# A minibinder along the strand edge of an epimerase

Let's start with a tryptophan. It sits in a loop of our target, NAD(P)H-hydrate epimerase from Botryotinia, and offers its broad ring to the binder. Nearby lie an exposed strand edge and the face of a helix.

Here is the target: MAAKYLSAANAAALDKDLMSLGAFSLDQLMELAGLSVSQVVYKVHPPSKGRRILVACGPGNNGGDGLVAARHLWHYGYKPTIYYPKQGKNELYQRLSTQLRNLSIPFADDFSEALKESDHIVDAIFGFSFSGSIRDPFPSIIHALETTSLPITSIDAPSSWDIAHGPPSSGPGANFMP

And here is our starting binder, 72 residues long: PRRVIVFFFYSPELGRRFVIVIEIDRDGDGDDDIDVRLLPDDGVSPEEAIEALRERIPPDSPLFQELARALR

Predicted structure:
């Protein structure tokens, strides 16, 4: 029973098992995750509270979840803007980016300027499987997320956390949850 | 400011993924509420949700203790 609710490493292994034994593709799992995020955003920040959503995407699967979420939010009547400074090489992420560009969803070059034009933020930079040091440009982005008064929805965990070890005691992410 | 965290977890007993939604609003616009919600809310008990969080967030952290209280 203890293994039913897994550490970050075990959760990553579980997704792999769903892909192999359950015959789910990464595309399918990511679509469902992004849909779930978009539905949460709709519930906690309905369009009447402001339609401009800044979606900050990291280079991995968490960023892909964010791209999917943005597409669904666009269909709900929001105005998403994507910040995706380190675009992943995976063909799936490239297809997701193409889908957003086909809808004329803007990709911002400057996070600070995009932030000023936003009502809500989706943090899709790093998820629970993230480990290692945070590389440019993400430290400054995480700092901006810690200091903004805008509401934030984070996919999996705030982007500087190691899920197994919780919020860092100092540095990027330490003040995200006051 | 309002912070929302979306966690995904898997229930082997139900054979599906569930979502824990944590809303935190400590900005003083009236409340210092933590609201924790399961999606869907009818298949997983508070005890199962707390155990899932224990695997994700250190149980001795202030955050975990607040979330466990909110679920009970």
């Amino acid at each position: 029973m203890a293994a039913k609710y897994l550490s970050a490493a075990n959760a990553a292994a579980l997704d792999k098992d769903l892909m192999s034994l359950g015959a789910f593709s990464l595309d399918q799992l990511m679509e469902l995750a992004g849909l779930s995020v978009s539905q949460v955003v709709y519930k906690v920040h309905p369009p009447s509270k402001g339609r401009r959503i800044l979606v900050a995407c990291g280079p991995g699967n968490n960023g892909g979840d964010g791209l999917v979420a943005a597409r669904h939010l666009w269909h709900y009547g929001y105005k998403p803007t994507i910040y995706y400074p380190k675009q992943g090489k995976n063909e799936l992420y490239q297809r997701l980016s193409t889908q957003l560009r086909n809808l004329s969803i803007p990709f911002a070059d400057d996070f600070s300027e995009a932030l000023k034009e936003s009502d809500h933020i989706v943090d899709a930079i790093f998820g629970f499987s993230f480990s290692g040091s945070i590389r440019d440009p993400f430290p400054s982005i995480i700092h901006a997320l810690e200091t903004t008064s805008l509401p934030i929805t984070s996919i999996d965990a705030p982007s500087s956390w190691d899920i197994a070890h919780g919020p860092p005691s100092s540095g990027p992410g330490a003040n995200f949850m006051p | 400011p309002r912070r929302v965290i979306v966690f995904f977890f898997y229930s082997p007993e139900l054979g599906r993924r569930f979502v824990i939604v944590i809303e935190i609003d400590r900005d003083g616009d009236g409340d210092d509420d933590i609201d924790v919600r399961l999606l869907p809310d009818d298949g997983v008990s508070p005890e199962e949700a707390i155990e899932a969080l224990r695997e994700r967030i250190p149980p001795d952290s202030p955050l975990f203790q607040e979330l466990a209280r909110a679920l009970r």

The binder's first strand pairs with the target's backbone at Ile152, Ser154 and Asp156, while binder Leu63 rests on that tryptophan, Trp161. Each candidate is built on the best design so far. All structures and changes in binding are computed, with no measurement to confirm them.

## The paired strand and the helix behind it

We begin with R3Q/E48D, and owing to this pair, the complex is predicted to weaken. Binder Arg3 hydrogen-bonds to the target backbone at Leu145, Thr148 and Leu150, and lies against Ile152 and Phe176. The shorter glutamine keeps only Phe176. Binder position 48 goes from no steady contact to grazing target Lys4. Losing arginine's reach is the likely cost, though the substitutions are not separated.

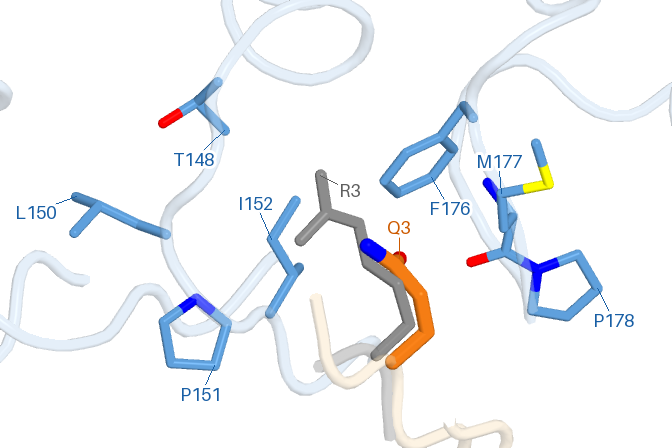
R3Q near target Thr148, Leu150, Ile152 and Phe176, with the old side chain gray, the new one orange and the target's residues blue. The close-ups each come from a single predicted structure, whose polar contacts are dashed; only those that persist from model to model count as bonds in the text.

If E55P is tested, it is expected to come out behind the best design so far. Binder Glu55, in the first helix, has no steady hold on the target, yet with proline the model cannot place the binder reliably. Proline lacks an amide hydrogen and constrains the backbone, so it may distort that helix.

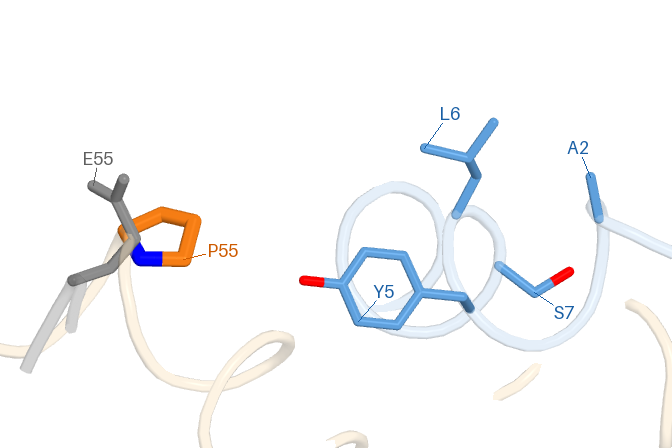
E55P with target Ala2, Tyr5, Leu6 and Ser7.

P1K/F8H gives a predicted equivalent of the best design so far, and we leave it aside. At the binder's tip, Pro1 touches target Ser149, whereas lysine hydrogen-bonds to the backbone of Glu146. Binder Phe8 rests on target Ala33, and histidine adds Leu32 and Ser36. But the binder shifts and its Tyr10 leaves target Leu14, so gains and losses may cancel.

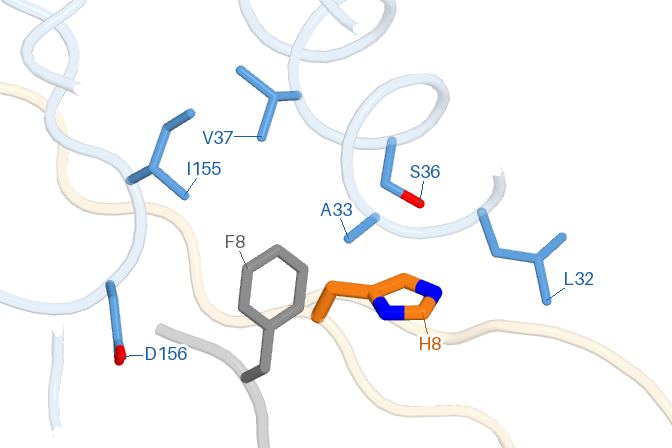
F8H with target Leu32, Ala33 and Ser36.

The R2Y/P58I variant is predicted to lose a great deal of affinity. Binder Arg2 pairs its backbone with target Ile152 and hydrogen-bonds to the backbone of Val44, while binder Pro58, in a loop, just brushes target Ala164. The variant has no dependable docked arrangement, so we have no new contacts to tell us which substitution is responsible.

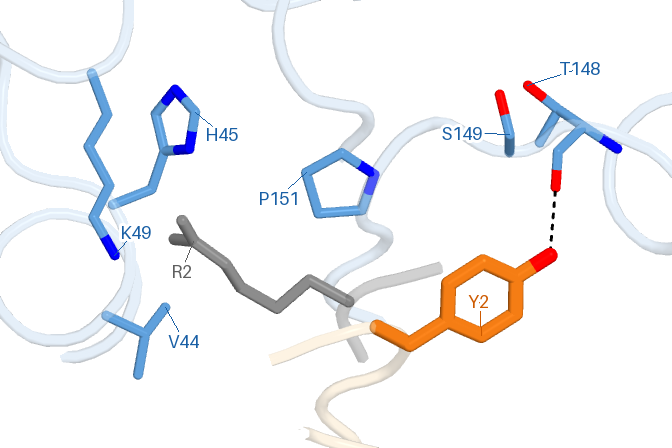
R2Y with target Val44, Lys49 and Pro151.

Owing to F9L/P58L, the modelled complex weakens. Binder position 9 makes no steady contact with either side chain, and Leu58 gives up proline's light touch on target Ala164 as the binder moves. Both candidates that replace Pro58 fall behind, so its rigid ring may shape the loop, but each carries another substitution.

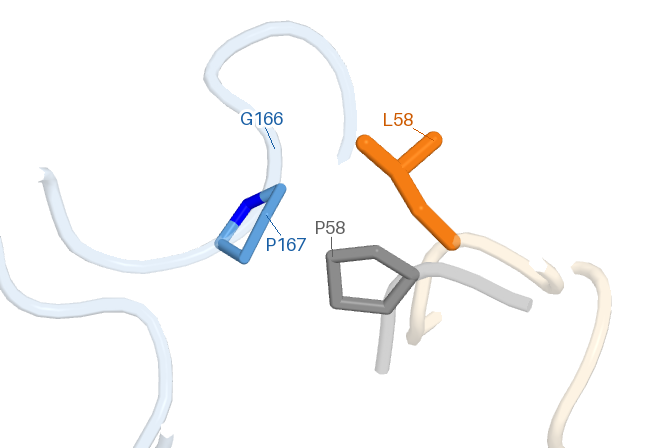
P58L with target Gly166 and Pro167, the old binder laid onto the new pose.

## The target's helix face and the neighboring strands

If we test R37K, the prediction puts it level with the best design so far, which stays in place. Arg37, on the binder's third strand, sits near target Lys43, positive against positive. Lysine keeps the charge and makes no steady contact. The binder resettles, with its Leu63 gaining target Pro167 and its Tyr10 losing target Leu14.

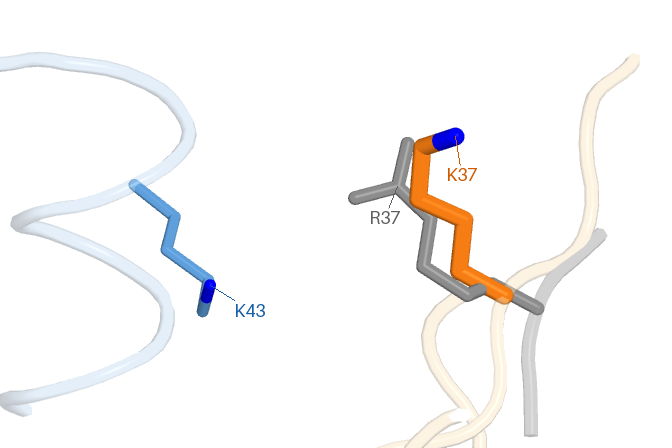
R37K with target Lys43.

Relative to the best design so far, R2Y/Y10Q yields about the same predicted binding and is not kept. Binder Tyr2 retains the pairing with target Ile152 and lays its ring on Val44 and Pro151, removing a positive charge near Lys49. Binder Gln10 loses tyrosine's contact with target Leu14, and in the shifted pose binder Phe7 reaches target Trp161. So tyrosine can fit at position 2, which points suspicion for the earlier large loss toward P58I.

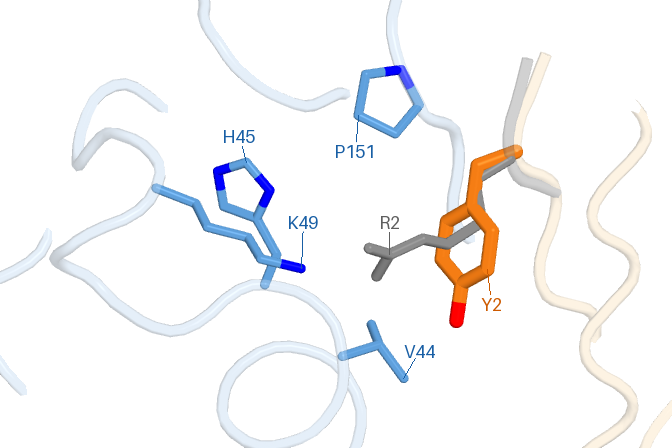
R2Y with target Val44, Lys49 and Pro151.

The V19I/E23H variant is expected to lose affinity. On the binder's second strand, Val19 and Glu23 only skim target Ser36 and Val44, respectively, and their replacements press against them. Meanwhile, binder Arg2 loses its hydrogen bond to the backbone of target Val44, and binder Arg3 loses those to Thr148 and Leu150. The added bulk may be unseating the start of the paired strand.

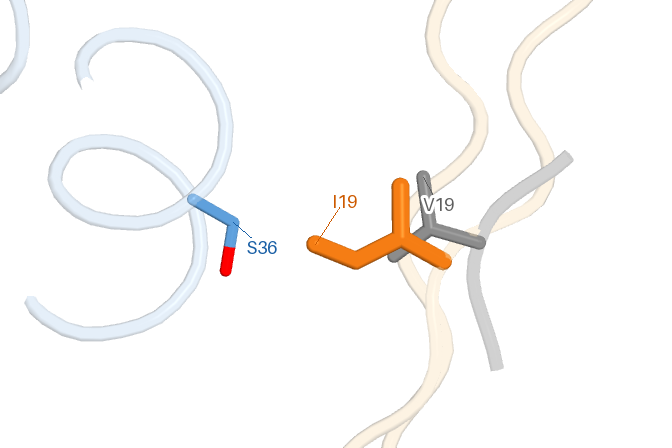
V19I with target Ser36.

## The middle of the sheet and its surroundings

Owing to I5K/A52L, the computed complex weakens. Binder Ile5 lies on target Pro158, whereas lysine contacts and hydrogen-bonds to Ser154, and the pose changes. Binder position 52, previously without steady contact, now grazes target Ala9. A hydrogen bond probably does not repay putting a charge in a nonpolar spot, although Leu52 may share the blame.

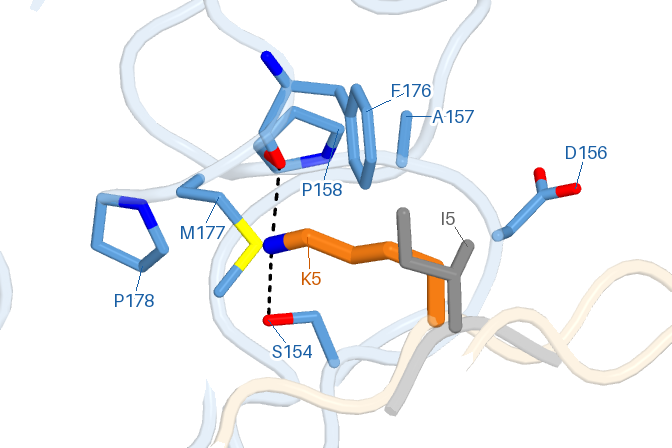
I5K with target Ser154, Asp156 and Pro158.

If E48N is tested, it should finish level with the best design so far in predicted binding, so we keep glutamate. Neither side chain at this helix position engages the target steadily. The binder shifts, bringing its Phe7 onto target Ala157 and its Ile24 and Arg26 onto target Pro178, to no clear benefit. This tolerance fits the idea that R3Q drove the first candidate's loss.

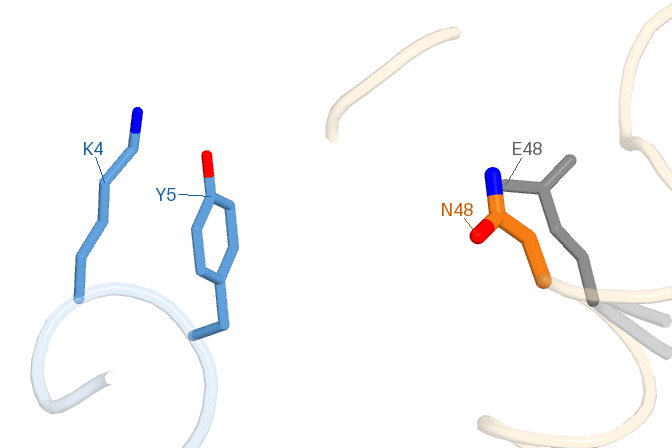
E48N with target Lys4 and Tyr5.

Relative to the best design so far, V19T makes a better binder in the prediction, and we carry it forward. Binder Val19 only skims target Ser36, and threonine has no steady contact here, though binder Phe7 gains target Ala157. Threonine keeps valine's strand-friendly branching and adds a hydroxyl, plausibly suiting a serine neighbor, but these contacts do not really explain the gain.

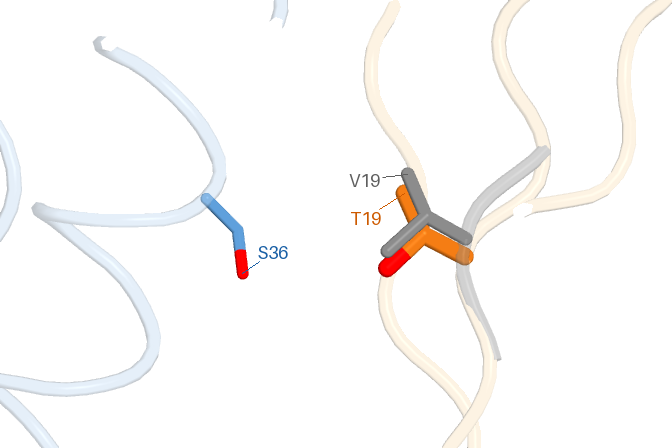
V19T with target Ser36.

The R2L/R17P variant is predicted to gain affinity, and both substitutions stay. Binder Leu2 preserves the pairing with target Ile152, nestles against Val44 and Pro151, and removes the charge beside Lys49. Binder Pro17 drops arginine's faint touch on target Leu32. As the binder shifts, its Val6, Phe8 and Tyr10 pick up target Val37, Leu32 and Phe24, respectively, while Phe7 leaves Ala157 and Phe8 leaves Val37. Leucine suits its nonpolar surroundings, but tyrosine made the same contacts without a net gain, so we cannot assign the credit.

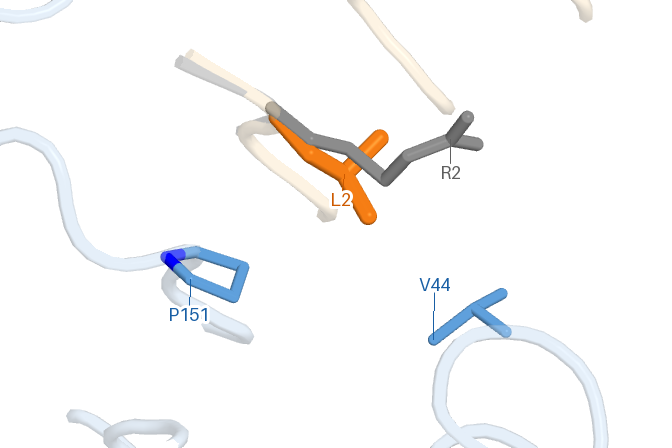
R2L with target Val44 and Pro151.

## The charged flanks

With R26F/R56F, the complex is predicted to hold about as well as before, and we pass over it. In the best design so far, binder Arg26 touches target Pro178, while binder Arg56 leans on target Phe128 and forms a salt bridge with Asp156. Neither phenylalanine finds a steady partner. Binder Pro58 and Leu63 also leave target Ala164 and Trp161, while binder Tyr10 gains target Leu29. The contacts do not explain why so much loss is tolerated.

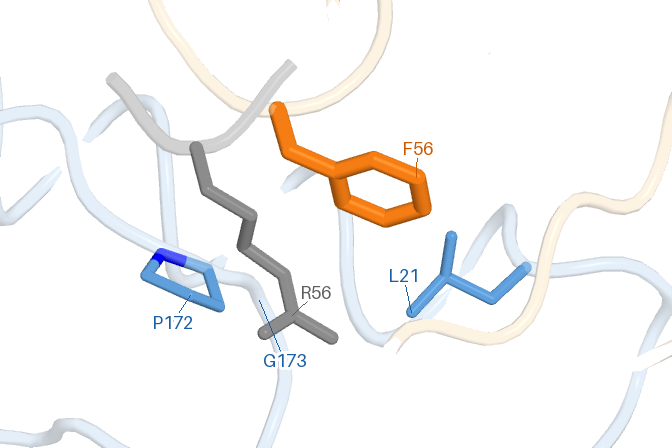
R56F with target Leu21, Pro172 and Gly173, the old binder laid onto the new pose.

If E55G is tested, it is expected to tie with the best design so far, so glutamate remains. Neither residue holds the target steadily, and binder Arg26 slips off target Pro178. Since glycine is tolerated, proline's earlier penalty probably reflects backbone strain rather than a missing glutamate.

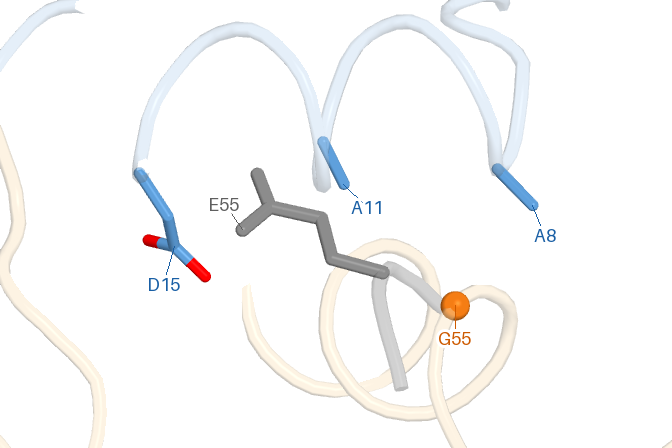
E55G with target Ala8, Ala11 and Asp15.

Relative to the best design so far, L14Q/R37S improves predicted binding, and we keep both. Binder position 14, in a loop, has no steady contact before or after. Binder Arg37 brushes target Lys43 and Val44, whereas serine hydrogen-bonds to Lys43. Binder Glu23 also gains a salt bridge to that lysine, while binder Pro58 loses target Ala164. Removing the positive charge, which R37K retained, may let Lys43 engage the binder, though a contribution from L14Q remains possible.

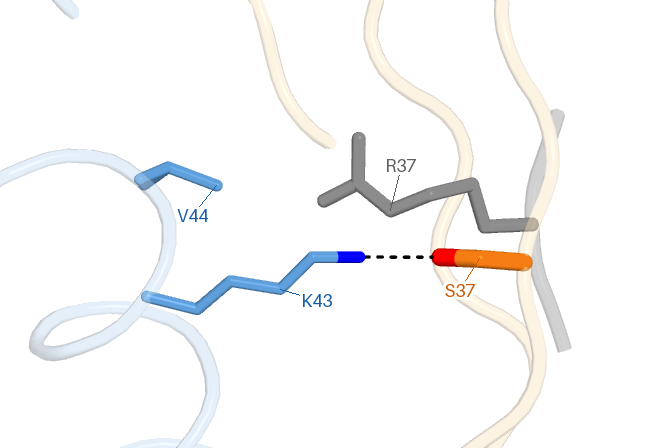
R37S with target Lys43 and Val44.

## The whole interface

Our best design overall carries R2L/L14Q/R17P/V19T/R37S. It is predicted to bind far better than the start, and its interface is modelled with confidence.

Here is its sequence: PLRVIVFFFYSPEQGRPFTIVIEIDRDGDGDDDIDVSLLPDDGVSPEEAIEALRERIPPDSPLFQELARALR

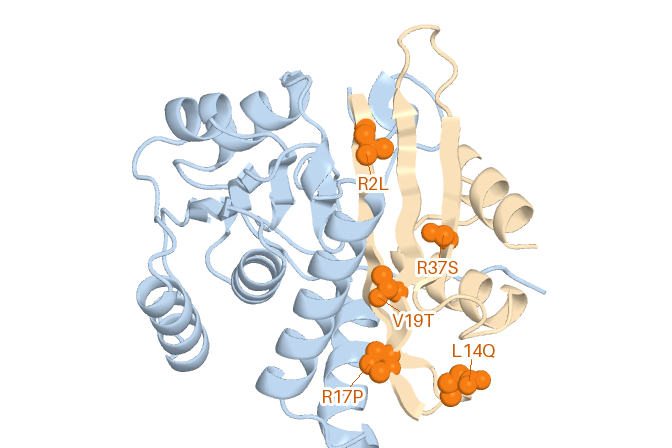
The final complex, with the target pale blue, the binder pale orange and side chains that differ from the start as orange spheres.

So what does this target want? The predictions favor a strand whose positions 2, 4 and 6 pair with the target backbone at Ile152, Ser154 and Asp156. Its side chains are largely nonpolar: binder Leu2 and Val4 meet target Val44, Ile5 meets Pro158 and Trp161, Val6 meets Val37 and Val40, Phe8 meets Leu32 and Ala33, and Tyr10 meets Leu18 and Phe24. Binder position 3 appears to need arginine's reach to the target backbone at Thr148 and Leu150.

Facing the target's helix, the models favor polar partners. Binder Thr19 hydrogen-bonds to target Ser36 in the final complex, while binder Ser37 and Glu23 engage target Lys43. The salt bridge from binder Arg56 to target Asp156 looks dispensable, as does binder Leu63's contact with target Trp161.

The predictions argue against proline at binder position 55. More tentatively, since these substitutions came in pairs, they discourage replacing Pro58, putting a charge at position 5, adding bulk at positions 19 and 23, and keeping a positive side chain opposite target Lys43.